# Designing a minibinder against a DUF469 protein

A tryptophan near the end of the target chain marks one side of this binding site, which stretches across a glycine-rich strand to a helix. The target is a bacterial DUF469 domain-containing protein, and the binder has 78 residues.

Target sequence: MKKRLRKKLRLGEFREYGFEIAFATDPRVSAATRNSVLDEFIEMIESRNLQFGGGGLREYSGFVAGPWRGSATDEDRQAVLQWLHAQAEIVAAKAGPMRDAWHG

Starting binder: MKEILDEIKKELKKSSNKKEAKKKIEELAKKLSKLKLSEEELKKITRKLFLIVREYIPGQITVSFNIDGFNIRINASN

The binder's strand 1 pairs with the target backbone from F52 to G56, while its helix 3 runs from target L57 to that tryptophan, W102. All structures and outcomes here are computed predictions, untested by experiment.

Each mutant is compared with the parent sequence, meaning the best design so far. Its swaps carry forward only if it improves on that parent.

## The loop between the strands and the flanks of the site

How do K13E, Y56I and I67E affect the favourability of binding? It is predicted to go up, and all three carry forward. Binder positions 13 and 56 make no lasting target contact before or after. In the loop, I67 only grazes the target, whereas E67 forms a salt bridge with target R34. That charge pair is the likeliest explanation, though it is not tested alone.

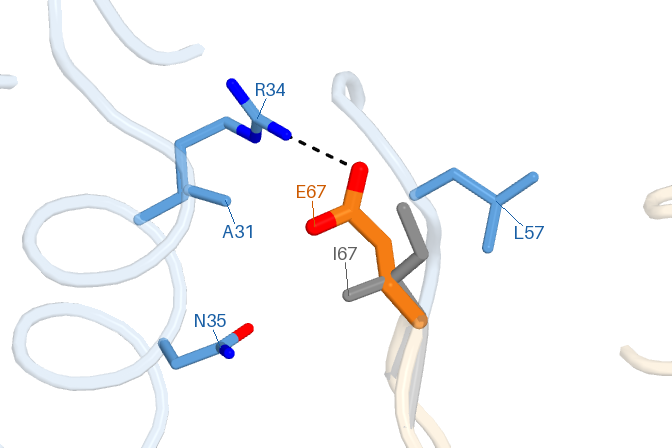
I67E beside target R34, N35 and L57, with the old side chain gray, the new one orange and target residues blue. Throughout, dashed lines are the polar contacts of just the one model drawn; only those that persist from model to model count as bonds in the text.

What is the binding outcome of E55L with R73H? A predicted reduction. In helix 3, position 55 leaves target W102 for L5 and L9. On strand 2, histidine offers target E46 a hydrogen bond in place of arginine's salt bridge. Either change could be responsible.

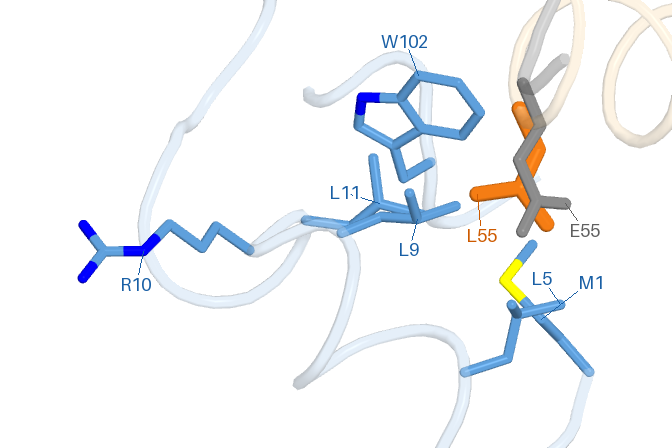
E55L with target L5, L9 and W102.

With D68R, is binding tightened or loosened? Tightened, by the look of the model, and the swap is kept. This loop residue trades a hydrogen bond to target N35 for packing against it. The contacts alone do not explain the gain.

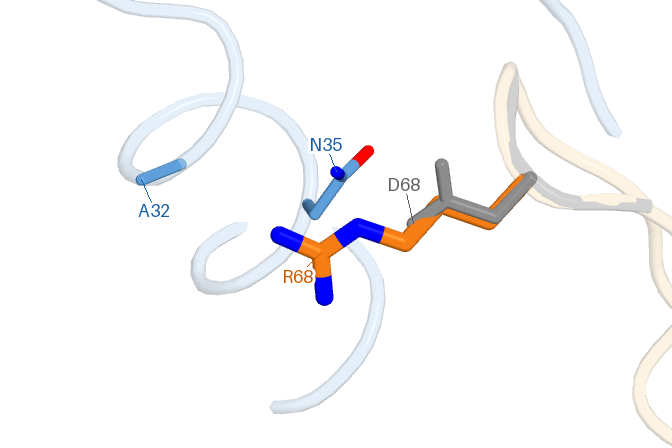
D68R with target A32 and N35.

Should the mutant with R68Q and N71L bind worse than the parent sequence? Yes, it is predicted to bind far worse. Glutamine hardly reaches target N35, and leucine on strand 2 gives up a faint contact with target D39. Binder K43 and R54 also lose hydrogen bonds to the target backbone, suggesting effects well beyond the swapped positions.

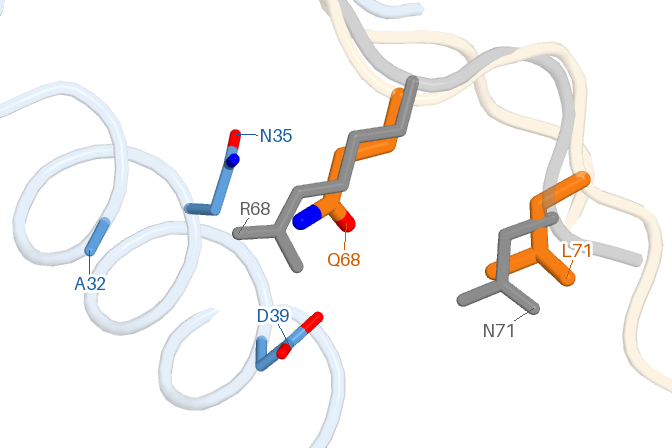
R68Q and N71L with target A32, N35 and D39.

## The paired strands and the end of helix 3

What do Q60E, V63T and R73Y do to the favourability of binding? It falls sharply in the prediction. Target E46 loses both the hydrogen bond from binder Q60 to its backbone and the salt bridge from R73. T63 preserves its strand pairing, but binder I61 no longer pairs with target F52. Removing a positive charge and adding a negative one plausibly suits this acidic spot poorly.

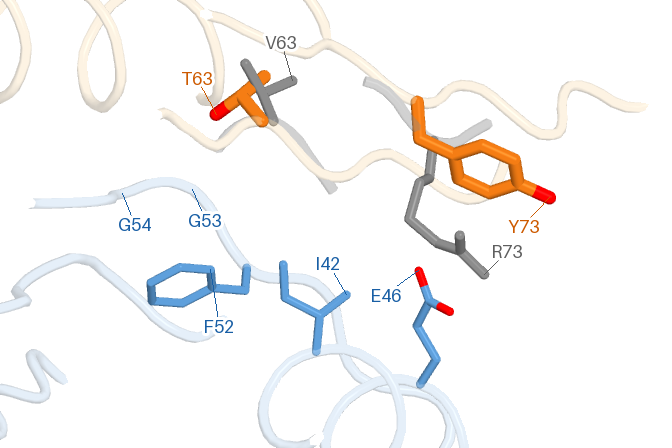
V63T and R73Y with target E46, F52 and G54.

What comes of combining I61R, V63A and E67S? A large reduction in predicted binding. In the parent sequence, I61 and V63 pair with the target strand and E67 bridges to target R34. The mutant cannot be placed reliably, so its contacts are unknown. Losing strand-favouring, beta-branched residues together with the acid may be too much.

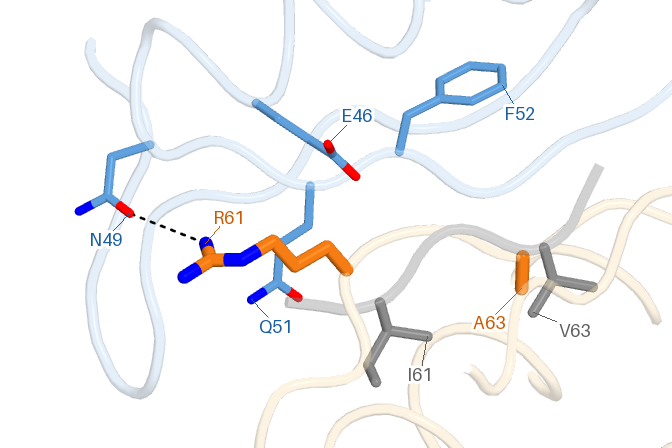
V63A and I61R with target E46, Q51 and F52.

Does E55I tighten or loosen binding? It loosens it greatly, according to the model. Isoleucine still touches target W102 and adds L5, K8 and L9. Next door, however, binder R54 loses its contact with W102 and its hydrogen bonds to the backbone of target P67 and G70. The extra hydrophobic contact seems a poor trade for disturbing that neighbour.

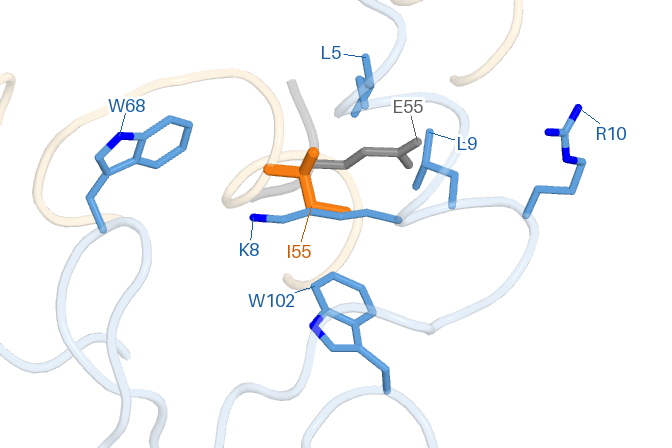
E55I with target L5, K8, L9 and W102.

Should the mutant with I61V and V63I bind worse than the parent sequence? No, it is expected to bind better, and both swaps stay. Backbone pairing with target F52 and G54 survives. Position 61 stops leaning on target Q51, while binder Q60 gains a hydrogen bond to the backbone of target L50. Both residues remain beta-branched, so shifting their bulk may simply seat the strand better.

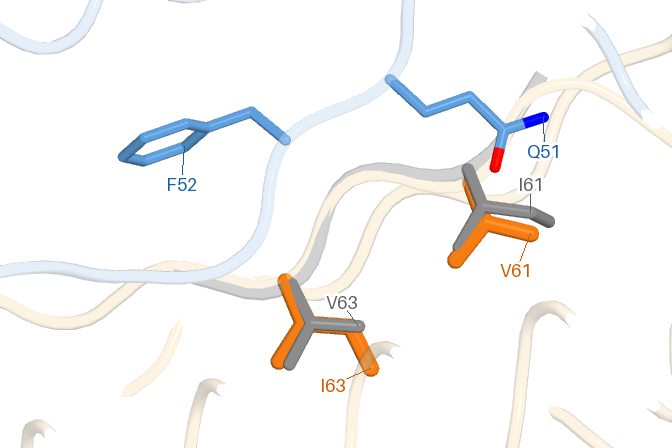
V63I and I61V with target Q51 and F52.

## Around the target's glycine stretch

How does the favourability of binding respond to L51H, F65A and R73K? It is computed to go down. Alanine keeps the backbone hydrogen bonds of strand 1 but cannot cover target G54, G55 and G56, where the absence of side chains lets a ring lie close. Position 51 also moves from target W102 to G104, while lysine preserves the salt bridge to target E46. The missing ring is a plausible cause, but is not isolated.

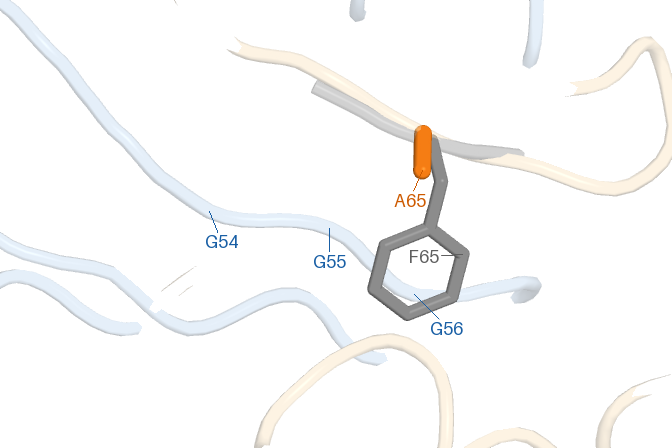
F65A with target G54, G55 and G56.

What is the outcome for binding of Q60R with F65W? A large predicted reduction. R60 keeps the hydrogen bond to the backbone of target E46 but drops the one to L50. The larger ring at 65 shifts from target G54 toward L57, and binder E39 and K43 lose their hydrogen bonds nearby. Tryptophan may crowd this part of helix 3.

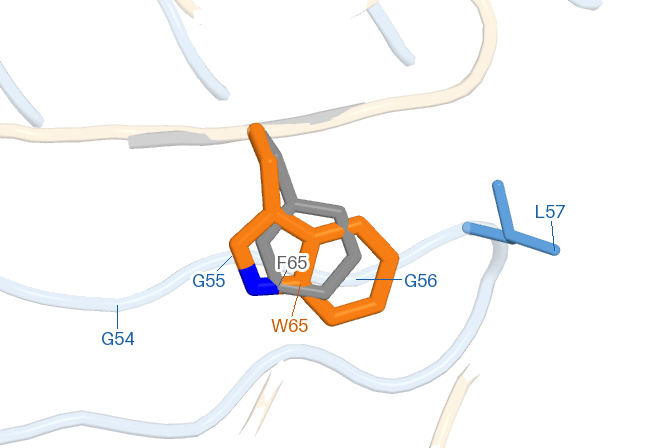
F65W with target G54, G55, G56 and L57.

With K43I, R54V and F65W, is binding tighter or looser? Looser, the model suggests. Isoleucine cannot make lysine's hydrogen bonds to target E59 and S61. Valine touches target Q51 and W102 but forfeits arginine's salt bridge to E16 and its hydrogen-bond network. W65 again shifts toward target L57, so all three swaps may contribute.

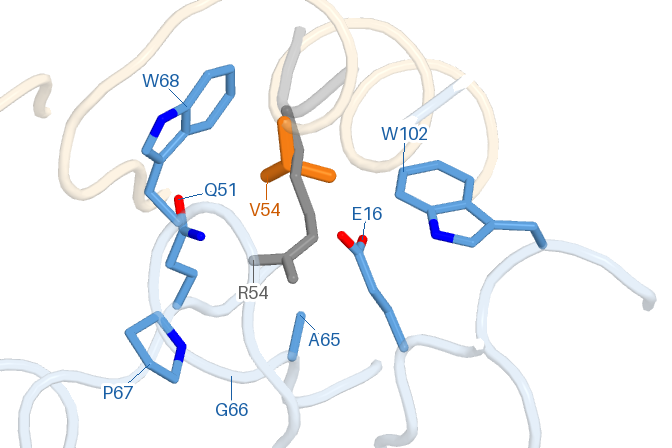
R54V with target E16, Q51 and W102.

Is the mutant with N66V and R73F expected to bind worse than the parent sequence? Yes, far worse. Valine in the loop loses the hydrogen bond to target N35, and phenylalanine abandons target E46 without finding another partner. Both swaps put a hydrophobic group where the target offers a polar one, which probably explains the cost.

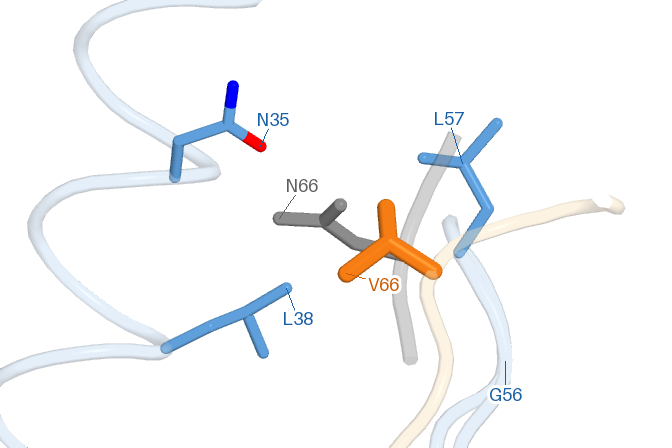
N66V with target N35, G56 and L57.

## Along helix 3

How is the favourability of binding affected by K43R and I57V? It is predicted to stay about the same, so the parent sequence stands. Arginine reproduces lysine's hydrogen bonds to target S61 and the E59 backbone, and loop position 57 only brushes target W68 either way. Either long, basic side chain appears to serve at 43.

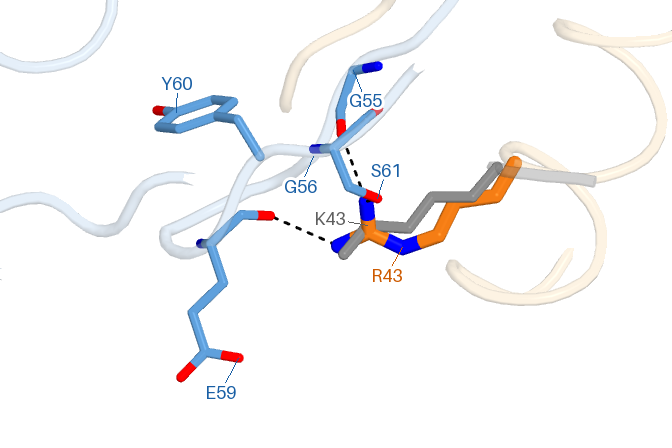
K43R with target G55, E59 and S61.

What happens to binding with E39W, R54F and R73E? A reduction is predicted. W39 rests on target G56 and L57 but loses the hydrogen bond to the L57 backbone. F54 fills much of arginine's place beside target W102 without the salt bridge to E16. E73 loses the bridge to target E46, whose charge it now shares. Added aromatic surface apparently fails to repay these polar losses.

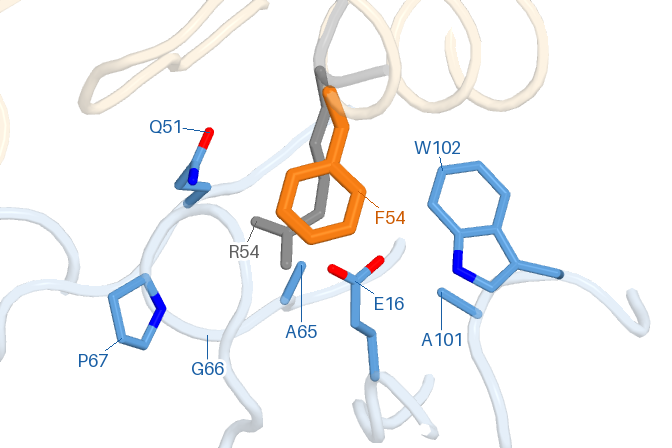
R54F with target E16, Q51, A65 and W102.

Do E39R, E55R and R73L tighten or loosen binding? They loosen it considerably in the model. R55 still lies against target W102, but R39 lets go of target L57 and leucine cannot pair with the charge of target E46. Binder K43 loses its hydrogen bonds too. No single swap can be assigned the loss.

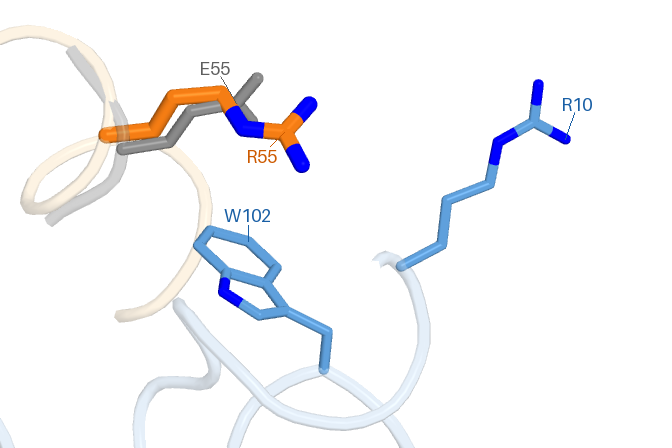
E55R with target R10 and W102.

## The target's sheet and neighbouring helix

Should the mutant with F50L, S64T and N71M bind worse than the parent sequence? Yes, much worse, by prediction. In helix 3, F50 spans target Q51, F52, G53 and A65, whereas leucine reaches only F52 and G53. T64 settles against target I42 and F52 as binder T62 loses F52, and M71 makes only glancing contact. The smaller footprint at 50 may be part of the cost.

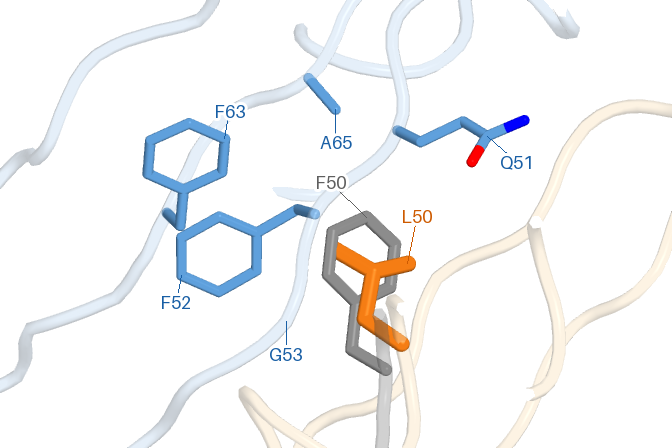
F50L with target Q51, F52, G53 and A65.

What is the binding outcome of S64I alone? A predicted reduction. Serine on strand 1 scarcely meets the target, while isoleucine nestles against target L38, I42 and F52. Yet binder K43 loses its hydrogen bond to target S61, and binder R54 comes away from target W102. Bulk here may nudge helix 3 out of position.

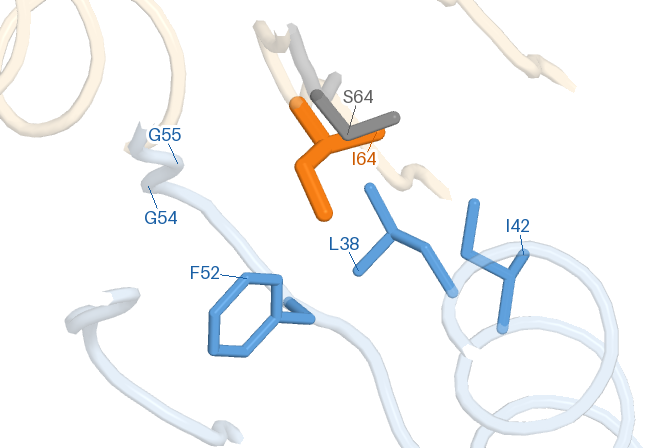
S64I with target L38, I42 and F52.

With E39W and R47N, is binding tightened or loosened? Greatly loosened, going by the prediction. Asparagine lacks the charge and reach with which R47 bridges to target E20 and lies on F63, and W39 again loses the hydrogen bond to target L57. The other E39W mutant suffers less, which points toward R47N without isolating it.

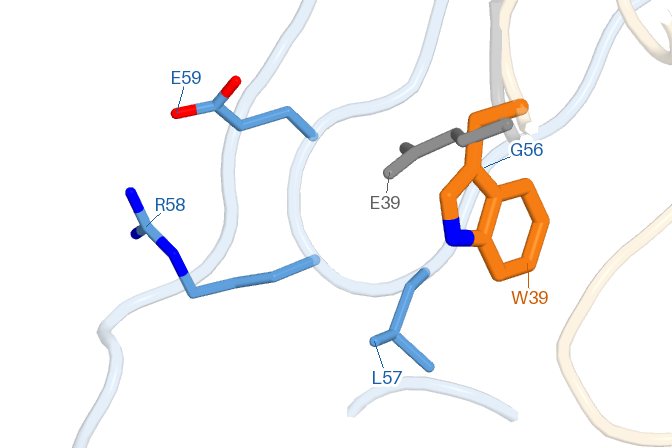
E39W with target G56, L57, R58 and E59.

## The whole interface

The best design carries K13E, Y56I, I61V, V63I, I67E and D68R, and is predicted to bind far better than the starting binder.

Final binder: MKEILDEIKKELEKSSNKKEAKKKIEELAKKLSKLKLSEEELKKITRKLFLIVREIIPGQVTISFNERGFNIRINASN

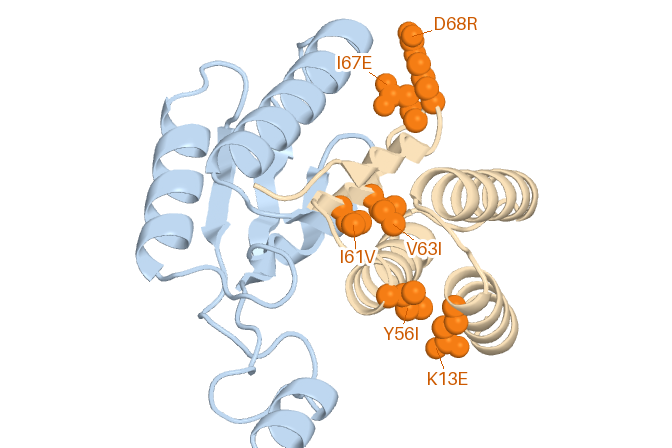
The final complex, with the target pale blue, the binder pale orange and side chains that differ from the start as orange spheres.

The predictions favour a binder strand paired with target F52 to G56, with beta-branched hydrophobic residues at 61 and 63, a small residue at 64, and phenylalanine at 65 over the glycines. Along the target helix, they favour polar partners: binder N66 and R68 near target N35, binder E67 for target R34, and binder Q60 and R73 for target E46.

On helix 3, they favour glutamate at 39 and 55, lysine or arginine at 43, phenylalanine at 50, and arginines at 47 and 54 to meet target E20 and E16. Most of these preferences are inferred from combined swaps, as only positions 55, 64 and 68 are changed alone.

The predictions argue against isoleucine at 55 or 64, tryptophan at 65, and removing the positive charge at 73. On this target, extra hydrophobic contact is not expected to pay when it displaces existing salt bridges and hydrogen bonds.